Biochemist: The target is ComG operon protein 7 from the Bacillus cereus group: MKLIEQKFLLDELLNQSITDIKKDLQQKEKEGTFFFQYEKGEASGNYVFENDLILVALQCTLKQEAFYTVSFRYRKKDGKIVDWIEG

The starting minibinder is: VSLSEVFEAIRRKKMSKKTRRRFLQTFMLIIGLYQEFKELIEEEGDEEEAEEVKELIQELLEALIEAIESQ

A model of the two together, with the target as the first chain:
Amino acid sequence: MKLIEQKFLLDELLNQSITDIKKDLQQKEKEGTFFFQYEKGEASGNYVFENDLILVALQCTLKQEAFYTVSFRYRKKDGKIVDWIEG
Amino acid sequence: VSLSEVFEAIRRKKMSKKTRRRFLQTFMLIIGLYQEFKELIEEEGDEEEAEEVKELIQELLEALIEAIESQ
């Protein structure tokens, strides 16, 4: 699989997982973990509360073992991601 | 040293994508320990074990921020 195709699949997996994480976090009031299984891979991680923000750590992994690691702050009040780090 | 301080250090410091990924992976593990710490206090009520985990978290955060700043 070419590196360009892996990046496209990881980006798609990331977009799908961000949507699901936002929905999951709307009902959360305590620190915790998450795991979402998709056709092409999985997204997993954990989150902690920082005052009015949620600090999230996320890893998206393709079945071919290529992965992204991301951390971001989520503001539950308006549903916005306010800071973002990826590598 | 707080989770927020380490988050900001990773975000702002200039480094390669590979280096940032390694710091993010370490940071993710520390966030997981923090979640376990909160469970020990809130769900199990084991304050002695929670304090031990808190001290470990703080040592790891200090080591991580020192490593980031040395980039």

Structural biologist: The structures and outcomes we discuss are computed by a structural model, so they are plausible predictions that no measurement has verified.

Biochemist: The first variant is Ser4→Phe/Leu24→Lys. The binder's Ser4 hydrogen-bonds to the target's Arg73, and Leu24 rests against its Thr69, Ile85 and Glu86. What happens?

Structural biologist: The pair is predicted to impair binding severely, leaving no reliable bound arrangement. Phenylalanine cannot make the serine's hydrogen bond, and lysine brings charge to a partly nonpolar patch. Either could be responsible.

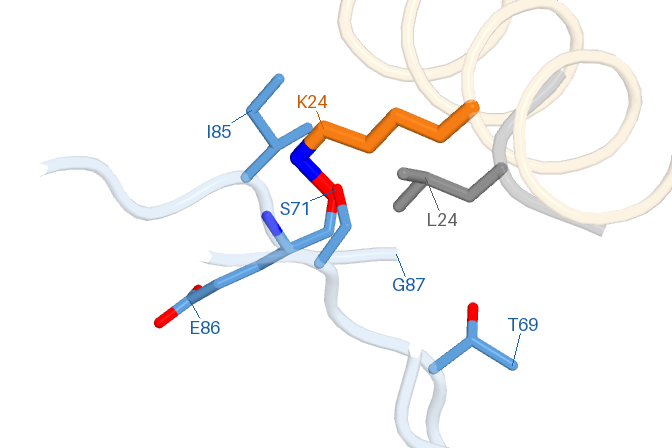
Leu24→Lys near the target's Thr69, Ile85 and Glu86, with the old side chain gray, the new one orange and target residues blue. In every panel, a dashed line is a polar contact in that particular model; a bond that most other predictions lack is treated as absent in the text.

Biochemist: Next is Phe7→Trp/Ile10→Trp, in the first helix. Phe7 lies among the target's Leu55, Ser71, Phe72, Arg73, Asp83 and Ile85, and Ile10 also touches Ile85.

Structural biologist: Predicted binding is much weaker, and the model cannot place the binder with confidence. Two bulky rings about a turn apart may hold the helix away from the target's strands.

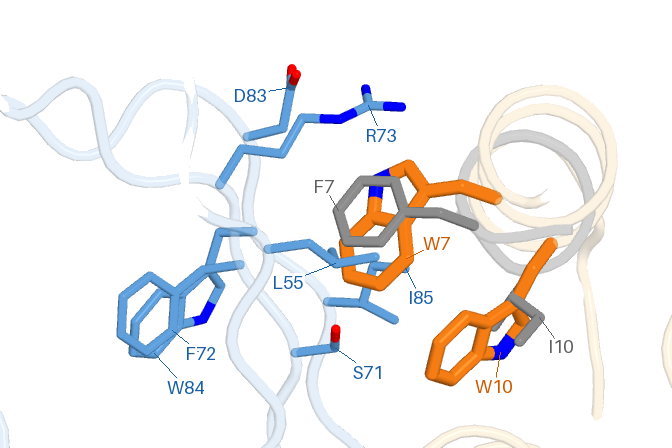
Phe7→Trp/Ile10→Trp laid onto the earlier pose, by the target's Leu55, Arg73 and Ile85.

Biochemist: What about Arg21→His/Met28→Gln, in the second helix? Arg21 touches the target's Phe67 and hydrogen-bonds to its Gly87 backbone. Met28 lies across target Gly45, Ala57, Leu58 and Gln59.

Structural biologist: Predicted binding is about the same, so we keep the starting design. His21 still touches Phe67 and Gly87, without the hydrogen bond. Gln28 retains Ala57 and hydrogen-bonds to the target's Ser71 and Val70 backbone, perhaps offsetting the lost contacts.

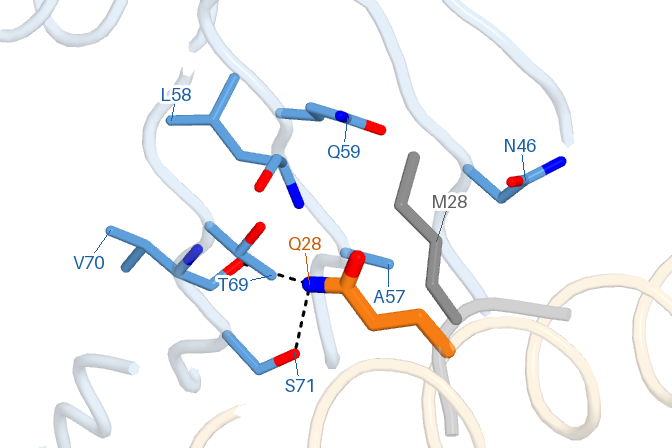
Met28→Gln with the target's Ala57, Val70 and Ser71.

Biochemist: And Ile10→Phe alone, where the isoleucine leans on the target's Ile85?

Structural biologist: That is predicted to impair binding sharply, and the docking becomes uncertain. Both residues are hydrophobic, so shape is the likely issue: a rigid ring may not fit where the compact isoleucine does.

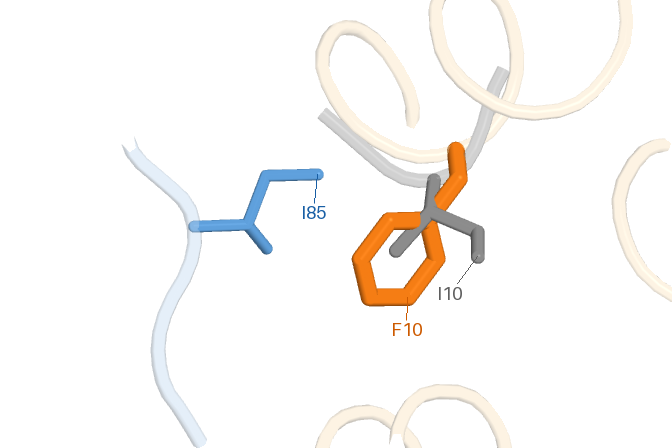
Ile10→Phe laid onto the earlier pose, beside the target's Ile85.

Biochemist: Then comes Gln35→Glu/Glu42→Asp. Gln35 touches the target's Gly32, and Glu42 sits near the similarly charged target Glu31.

Structural biologist: This variant is predicted to impair binding, so it is set aside. Glu35 touches both Gly32 and Glu31, Asp42 only grazes the target's Lys30, and the binder's Tyr34 loses contact with Glu31. Repulsion between Glu35 and Glu31 is plausible, though neither mutation is isolated.

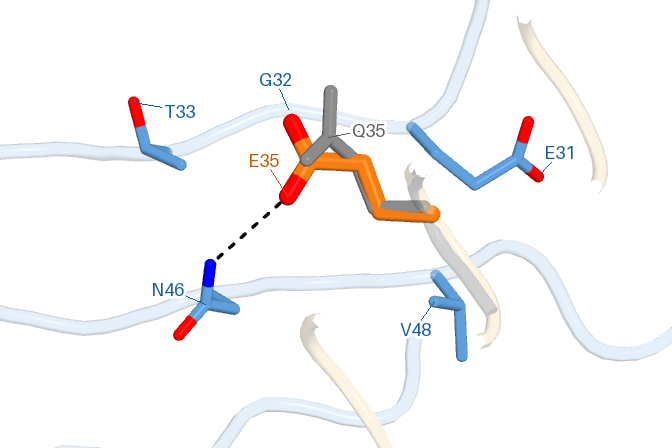
Gln35→Glu near the target's Glu31 and Gly32.

Biochemist: How does Ile31→Val/Glu42→Lys fare? The binder's Ile31 contacts the target's Asn46 and Leu55, and Glu42 is that acid near target Glu31.

Structural biologist: Predicted binding hardly changes, and neither mutation is kept. Val31 holds on to Asn46 and swaps Leu55 for the target's Ala57. Lys42 ends up near the target's Lys30, so it may simply exchange one repulsion for another.

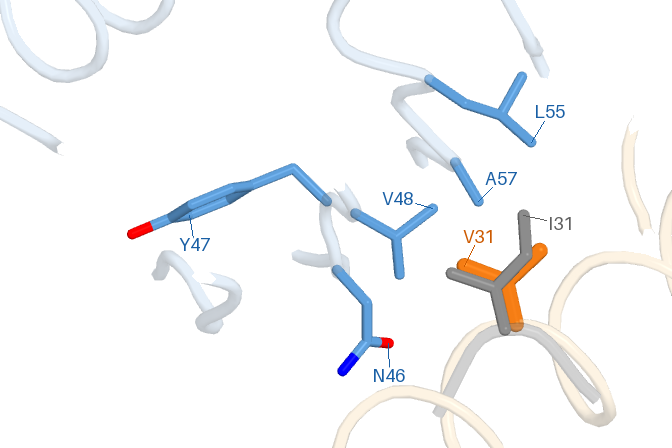
Ile31→Val with the target's Asn46, Leu55 and Ala57.

Biochemist: Now Phe27→Ala/Ile31→Asn. Phe27 sits against the target's Leu55 and Ser71, and Ile31 shares that leucine.

Structural biologist: The model predicts a large loss of binding and finds no convincing complex. One mutation removes a ring and the other introduces a polar amide, so together they probably strip the hydrophobic cover from Leu55.

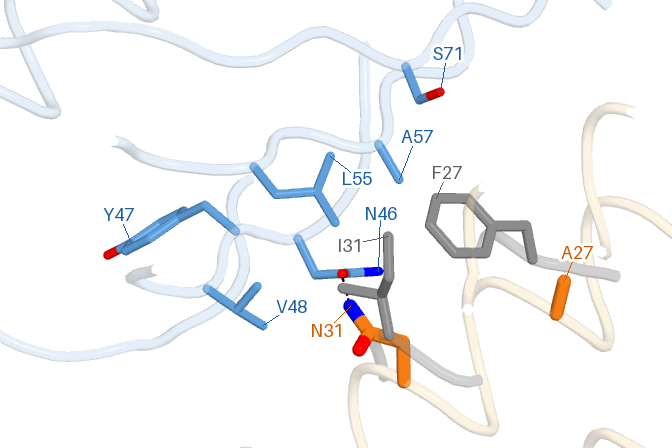
Phe27→Ala/Ile31→Asn near the target's Asn46, Leu55 and Ser71.

Biochemist: What of Phe7→Met/Glu43→Gln? Phe7 occupies the site between the target's Leu55 and Ile85, while Glu43 forms a salt bridge with its Lys30.

Structural biologist: These are predicted to impair binding greatly, with no dependable placement. Flexible methionine may fill the site less well than a flat ring, but the salt bridge is given up too, so the cause is unresolved.

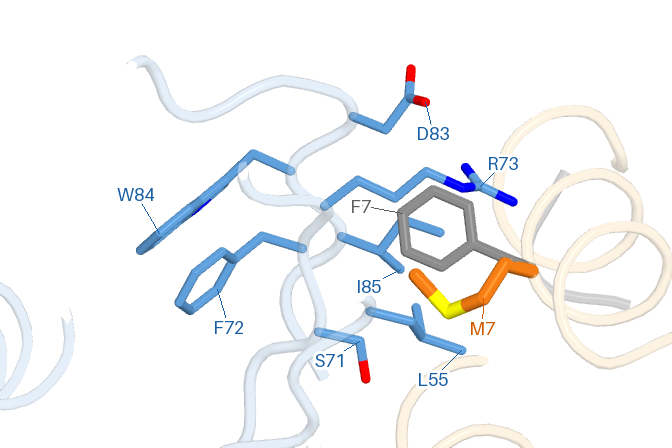
Phe7→Met among the target's Leu55, Phe72, Arg73 and Ile85.

Biochemist: Suppose the only mutation is Phe27→Met, replacing the ring against the target's Leu55 and Ser71.

Structural biologist: Predicted binding falls steeply, and the binder's position is no longer well defined. Hydrophobicity alone seems insufficient here. The ring's breadth and rigidity probably matter, either against the target or in bracing the binder.

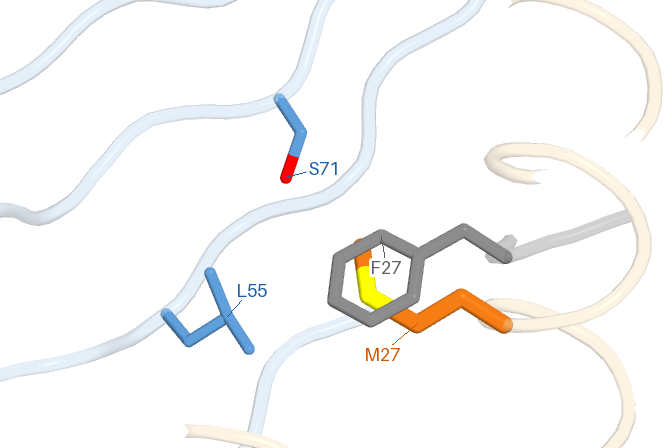
Phe27→Met beside the target's Leu55 and Ser71.

Biochemist: Next, Leu24→Glu/Glu42→Ser. Leu24 covers the target's Thr69, Ile85 and Glu86, and Glu42 neighbors its Glu31.

Structural biologist: The variant is predicted to impair binding heavily, and no credible complex emerges. Both variants with a charge at position 24 fare badly, which suggests a cost to burying charge against Ile85, although each carries a second mutation.

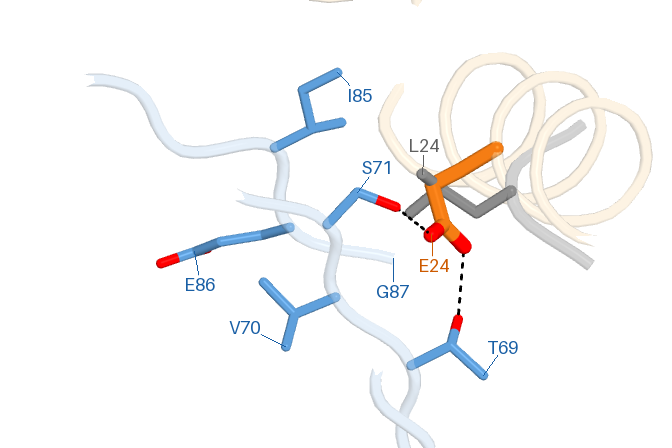
Leu24→Glu near the target's Thr69, Ile85 and Glu86.

Biochemist: And Arg20→Val? The arginine lies along the target's Ile85.

Structural biologist: By itself it is predicted to impair binding drastically, leaving the docking unsettled. Arginine's long hydrocarbon stem can make nonpolar contact, and valine may be too short to replace it. Valine also suits helices less well.

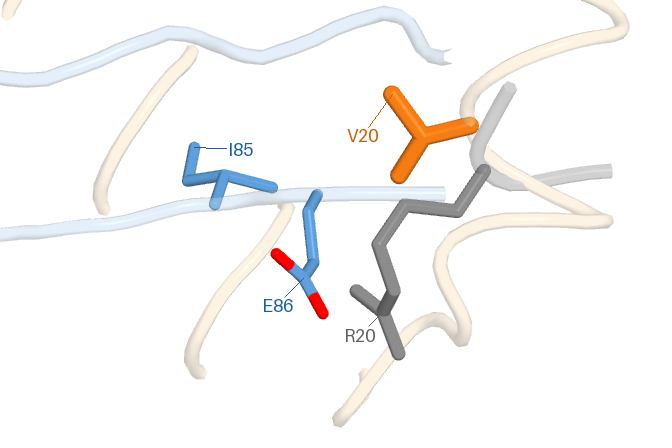
Arg20→Val laid onto the earlier pose, by the target's Ile85 and Glu86.

Biochemist: What about Arg21→Gln, at the residue that touches the target's Phe67 and hydrogen-bonds to its Gly87 backbone?

Structural biologist: It is predicted to improve binding, and this becomes the best design so far. Gln21 touches the target's Tyr68, Thr69 and Gly87, and its hydrogen bond goes to the Thr69 backbone. An amide can both donate and accept hydrogen bonds, which likely suits exposed strand backbone. The earlier histidine makes no such bond.

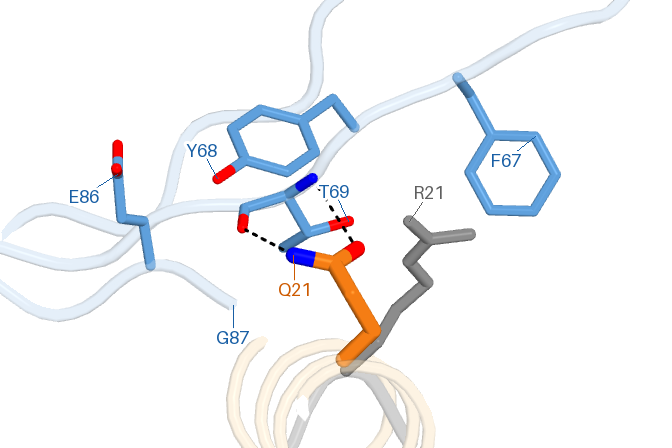
Arg21→Gln with the target's Phe67, Tyr68, Thr69 and Gly87.

Biochemist: With Gln21 in place, the next variant is Lys17→Tyr/Met28→Asp. Lys17 touches the target's Gly87, and Met28 now contacts its Ala57 and Gln59.

Structural biologist: Predicted binding is far poorer, with no trustworthy arrangement. Since neutral glutamine is tolerated at 28 in an earlier pair, a short, charged side chain over Ala57 may be the trouble. The tyrosine could contribute as well.

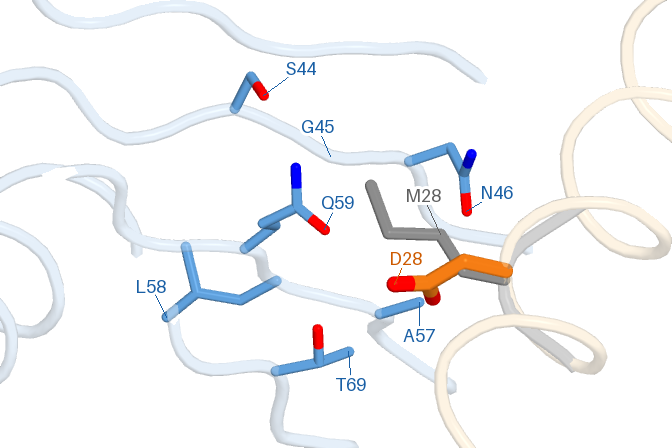
Met28→Asp laid onto the earlier pose, near the target's Ala57 and Gln59.

Biochemist: Then Lys38→Glu/Glu42→Leu. Lys38 rests against the target's Glu31, with Glu42 close by.

Structural biologist: Together they are predicted to impair binding markedly, and the model loses confidence in the complex. Reversing the charge at 38 probably sets acid against acid, and Leu42 may leave a greasy group exposed beside a charged loop.

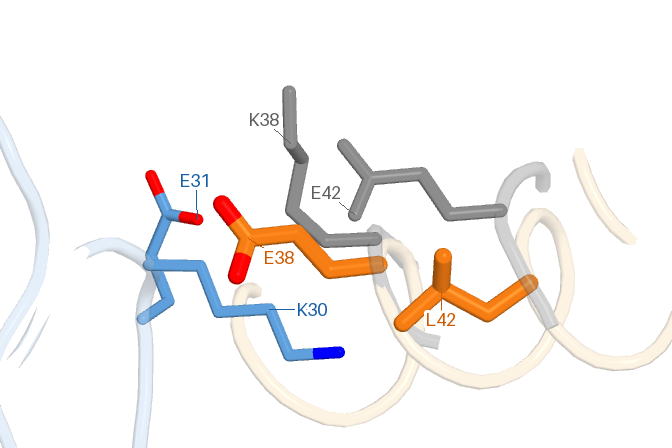
Lys38→Glu/Glu42→Leu laid onto the earlier pose, by the target's Lys30 and Glu31.

Biochemist: How about Ile31→Phe/Glu43→Ile? Ile31 meets the target's Asn46 and Leu55, and Glu43 pairs with its Lys30.

Structural biologist: A large drop in binding is predicted, without a clear docking position. Phenylalanine may crowd a site that accepts the smaller valine. Isoleucine also cannot form the salt bridge, so the blame could be shared.

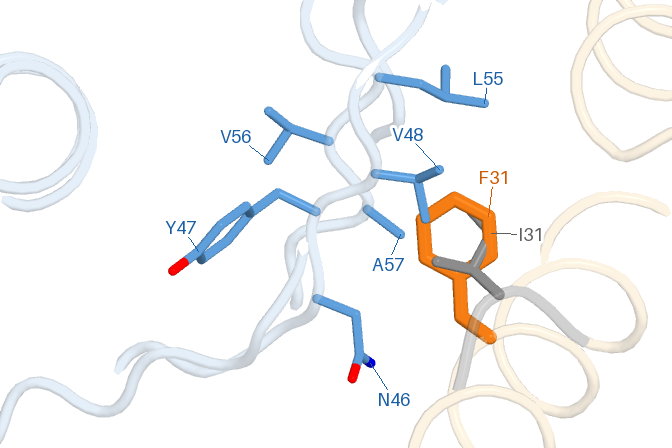
Ile31→Phe with the target's Asn46, Val48 and Leu55.

Biochemist: Now Ile31→Val/Glu42→Asp. Again, Ile31 starts against the target's Asn46 and Leu55, and Glu42 near its Glu31.

Structural biologist: This pairing is predicted to improve binding, and both mutations join Gln21 in the best design so far. Val31 touches Asn46 and the target's Ala57, Asp42 stays near Glu31, and the binder's Glu43 loses its salt bridge, so that bridge seems dispensable. The contacts don't readily explain the gain. Each mutation appears earlier, with a different partner and without Gln21, and brings no benefit there, so neither earns the credit alone.

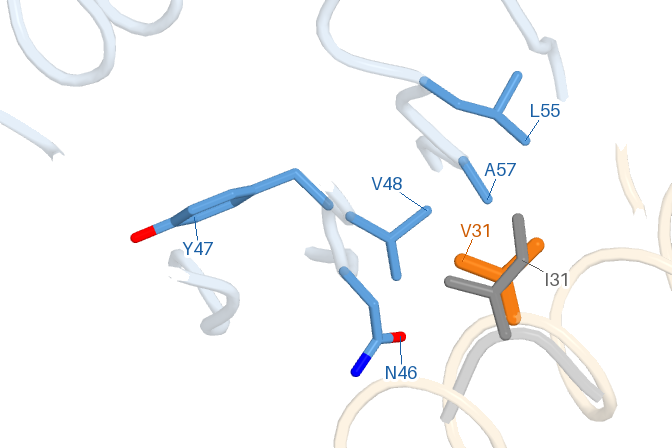
Ile31→Val near the target's Asn46, Leu55 and Ala57.

Biochemist: On that design, what does Leu3→Ile/Gln35→Val do? Leu3 touches the target's Leu55, and Gln35 its Glu31 and Gly32.

Structural biologist: It is predicted to improve binding, so both are carried forward. The new residues keep the same partners, while the binder's Val31 loses Ala57. Compact, branched side chains may fit these spots more snugly, but the contacts don't show why, or which mutation matters.

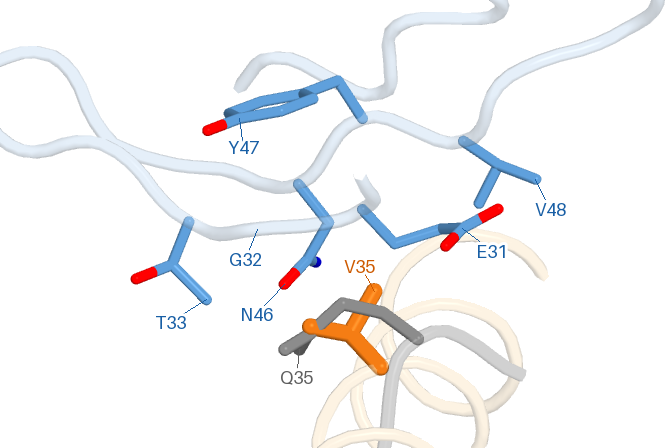
Gln35→Val with the target's Glu31, Gly32 and Asn46.

Biochemist: Next is Arg11→Gly/Met28→Val. Arg11 lies against the target's Ile85 and forms a salt bridge with its Asp83, close to its positive Arg73. Met28 touches target Ala57 and Gln59.

Structural biologist: Predicted binding is essentially unchanged, and the best design so far stands. Gly11 only brushes Ile85, and Val28 keeps Ala57. The binder's Ser4 loses its hydrogen bond, Ile10 and Leu24 lose contact with target Ile85 and Val70 respectively, and Val35 gains target Asn46. Relief from repulsion by Arg73 may offset some of the losses.

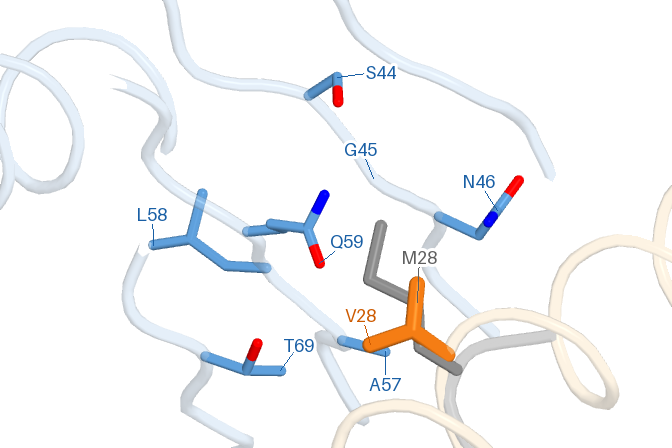
Met28→Val near the target's Ala57 and Gln59.

Biochemist: And Phe7→Asp/Met28→Leu? Phe7 still sits among the target's Leu55, Phe72, Arg73, Asp83 and Ile85, and Met28 over its Ala57 and Gln59.

Structural biologist: That is predicted to impair binding substantially. Leu28 keeps Ala57, but Asp7 leaves the ring's site and merely skims the target's Val48. The binder's Ser4 and Glu8 both lose their bonds to Arg73. The first helix probably loses its anchor when a small acid replaces the ring, though the leucine's effect isn't separated.

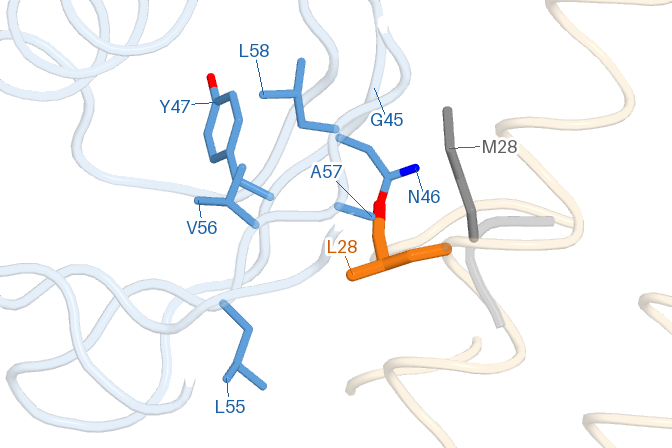
Met28→Leu with the target's Gly45, Ala57 and Leu58.

Biochemist: Which design is best overall?

Structural biologist: The one with Leu3→Ile/Arg21→Gln/Ile31→Val/Gln35→Val/Glu42→Asp, which has a confidently modelled interface and is predicted to bind far better than the start. Its sequence is: VSISEVFEAIRRKKMSKKTRQRFLQTFMLIVGLYVEFKELIDEEGDEEEAEEVKELIQELLEALIEAIESQ

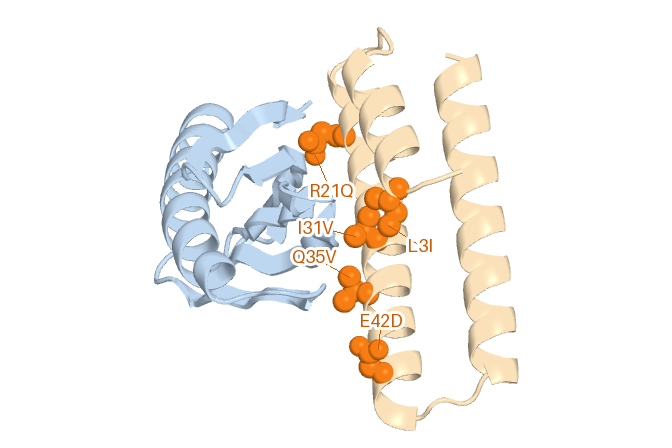
The final complex, with the target pale blue, the binder pale orange and side chains that differ from the start as orange spheres.

Biochemist: So what does this target want from a binder?

Structural biologist: The predictions favor two helices covering the target's strands around Leu55 and Ile85. On the binder, that means phenylalanine at 7 and 27, aliphatic residues at 3, 10 and 24, and a long side chain such as arginine at 20. Glutamine at 21, bonding to the target's Thr69 backbone, is the only gain traced to a single mutation. The binder's Ser4 and Glu8 add polar links to the target's Arg73.

Valine at binder positions 31 and 35 and aspartate at 42 are favored in combination. Position 28 appears to accept several uncharged side chains, and the salt bridges from 11 and 43 look expendable.

The clearest things to avoid are Ile10→Phe, Arg20→Val and Phe27→Met, each predicted to be very costly alone. Paired mutations also argue, less directly, against replacing Phe7, putting charge at 24 or 28, placing a ring at 31, and adding acids at 35 or 38 beside the target's Glu31.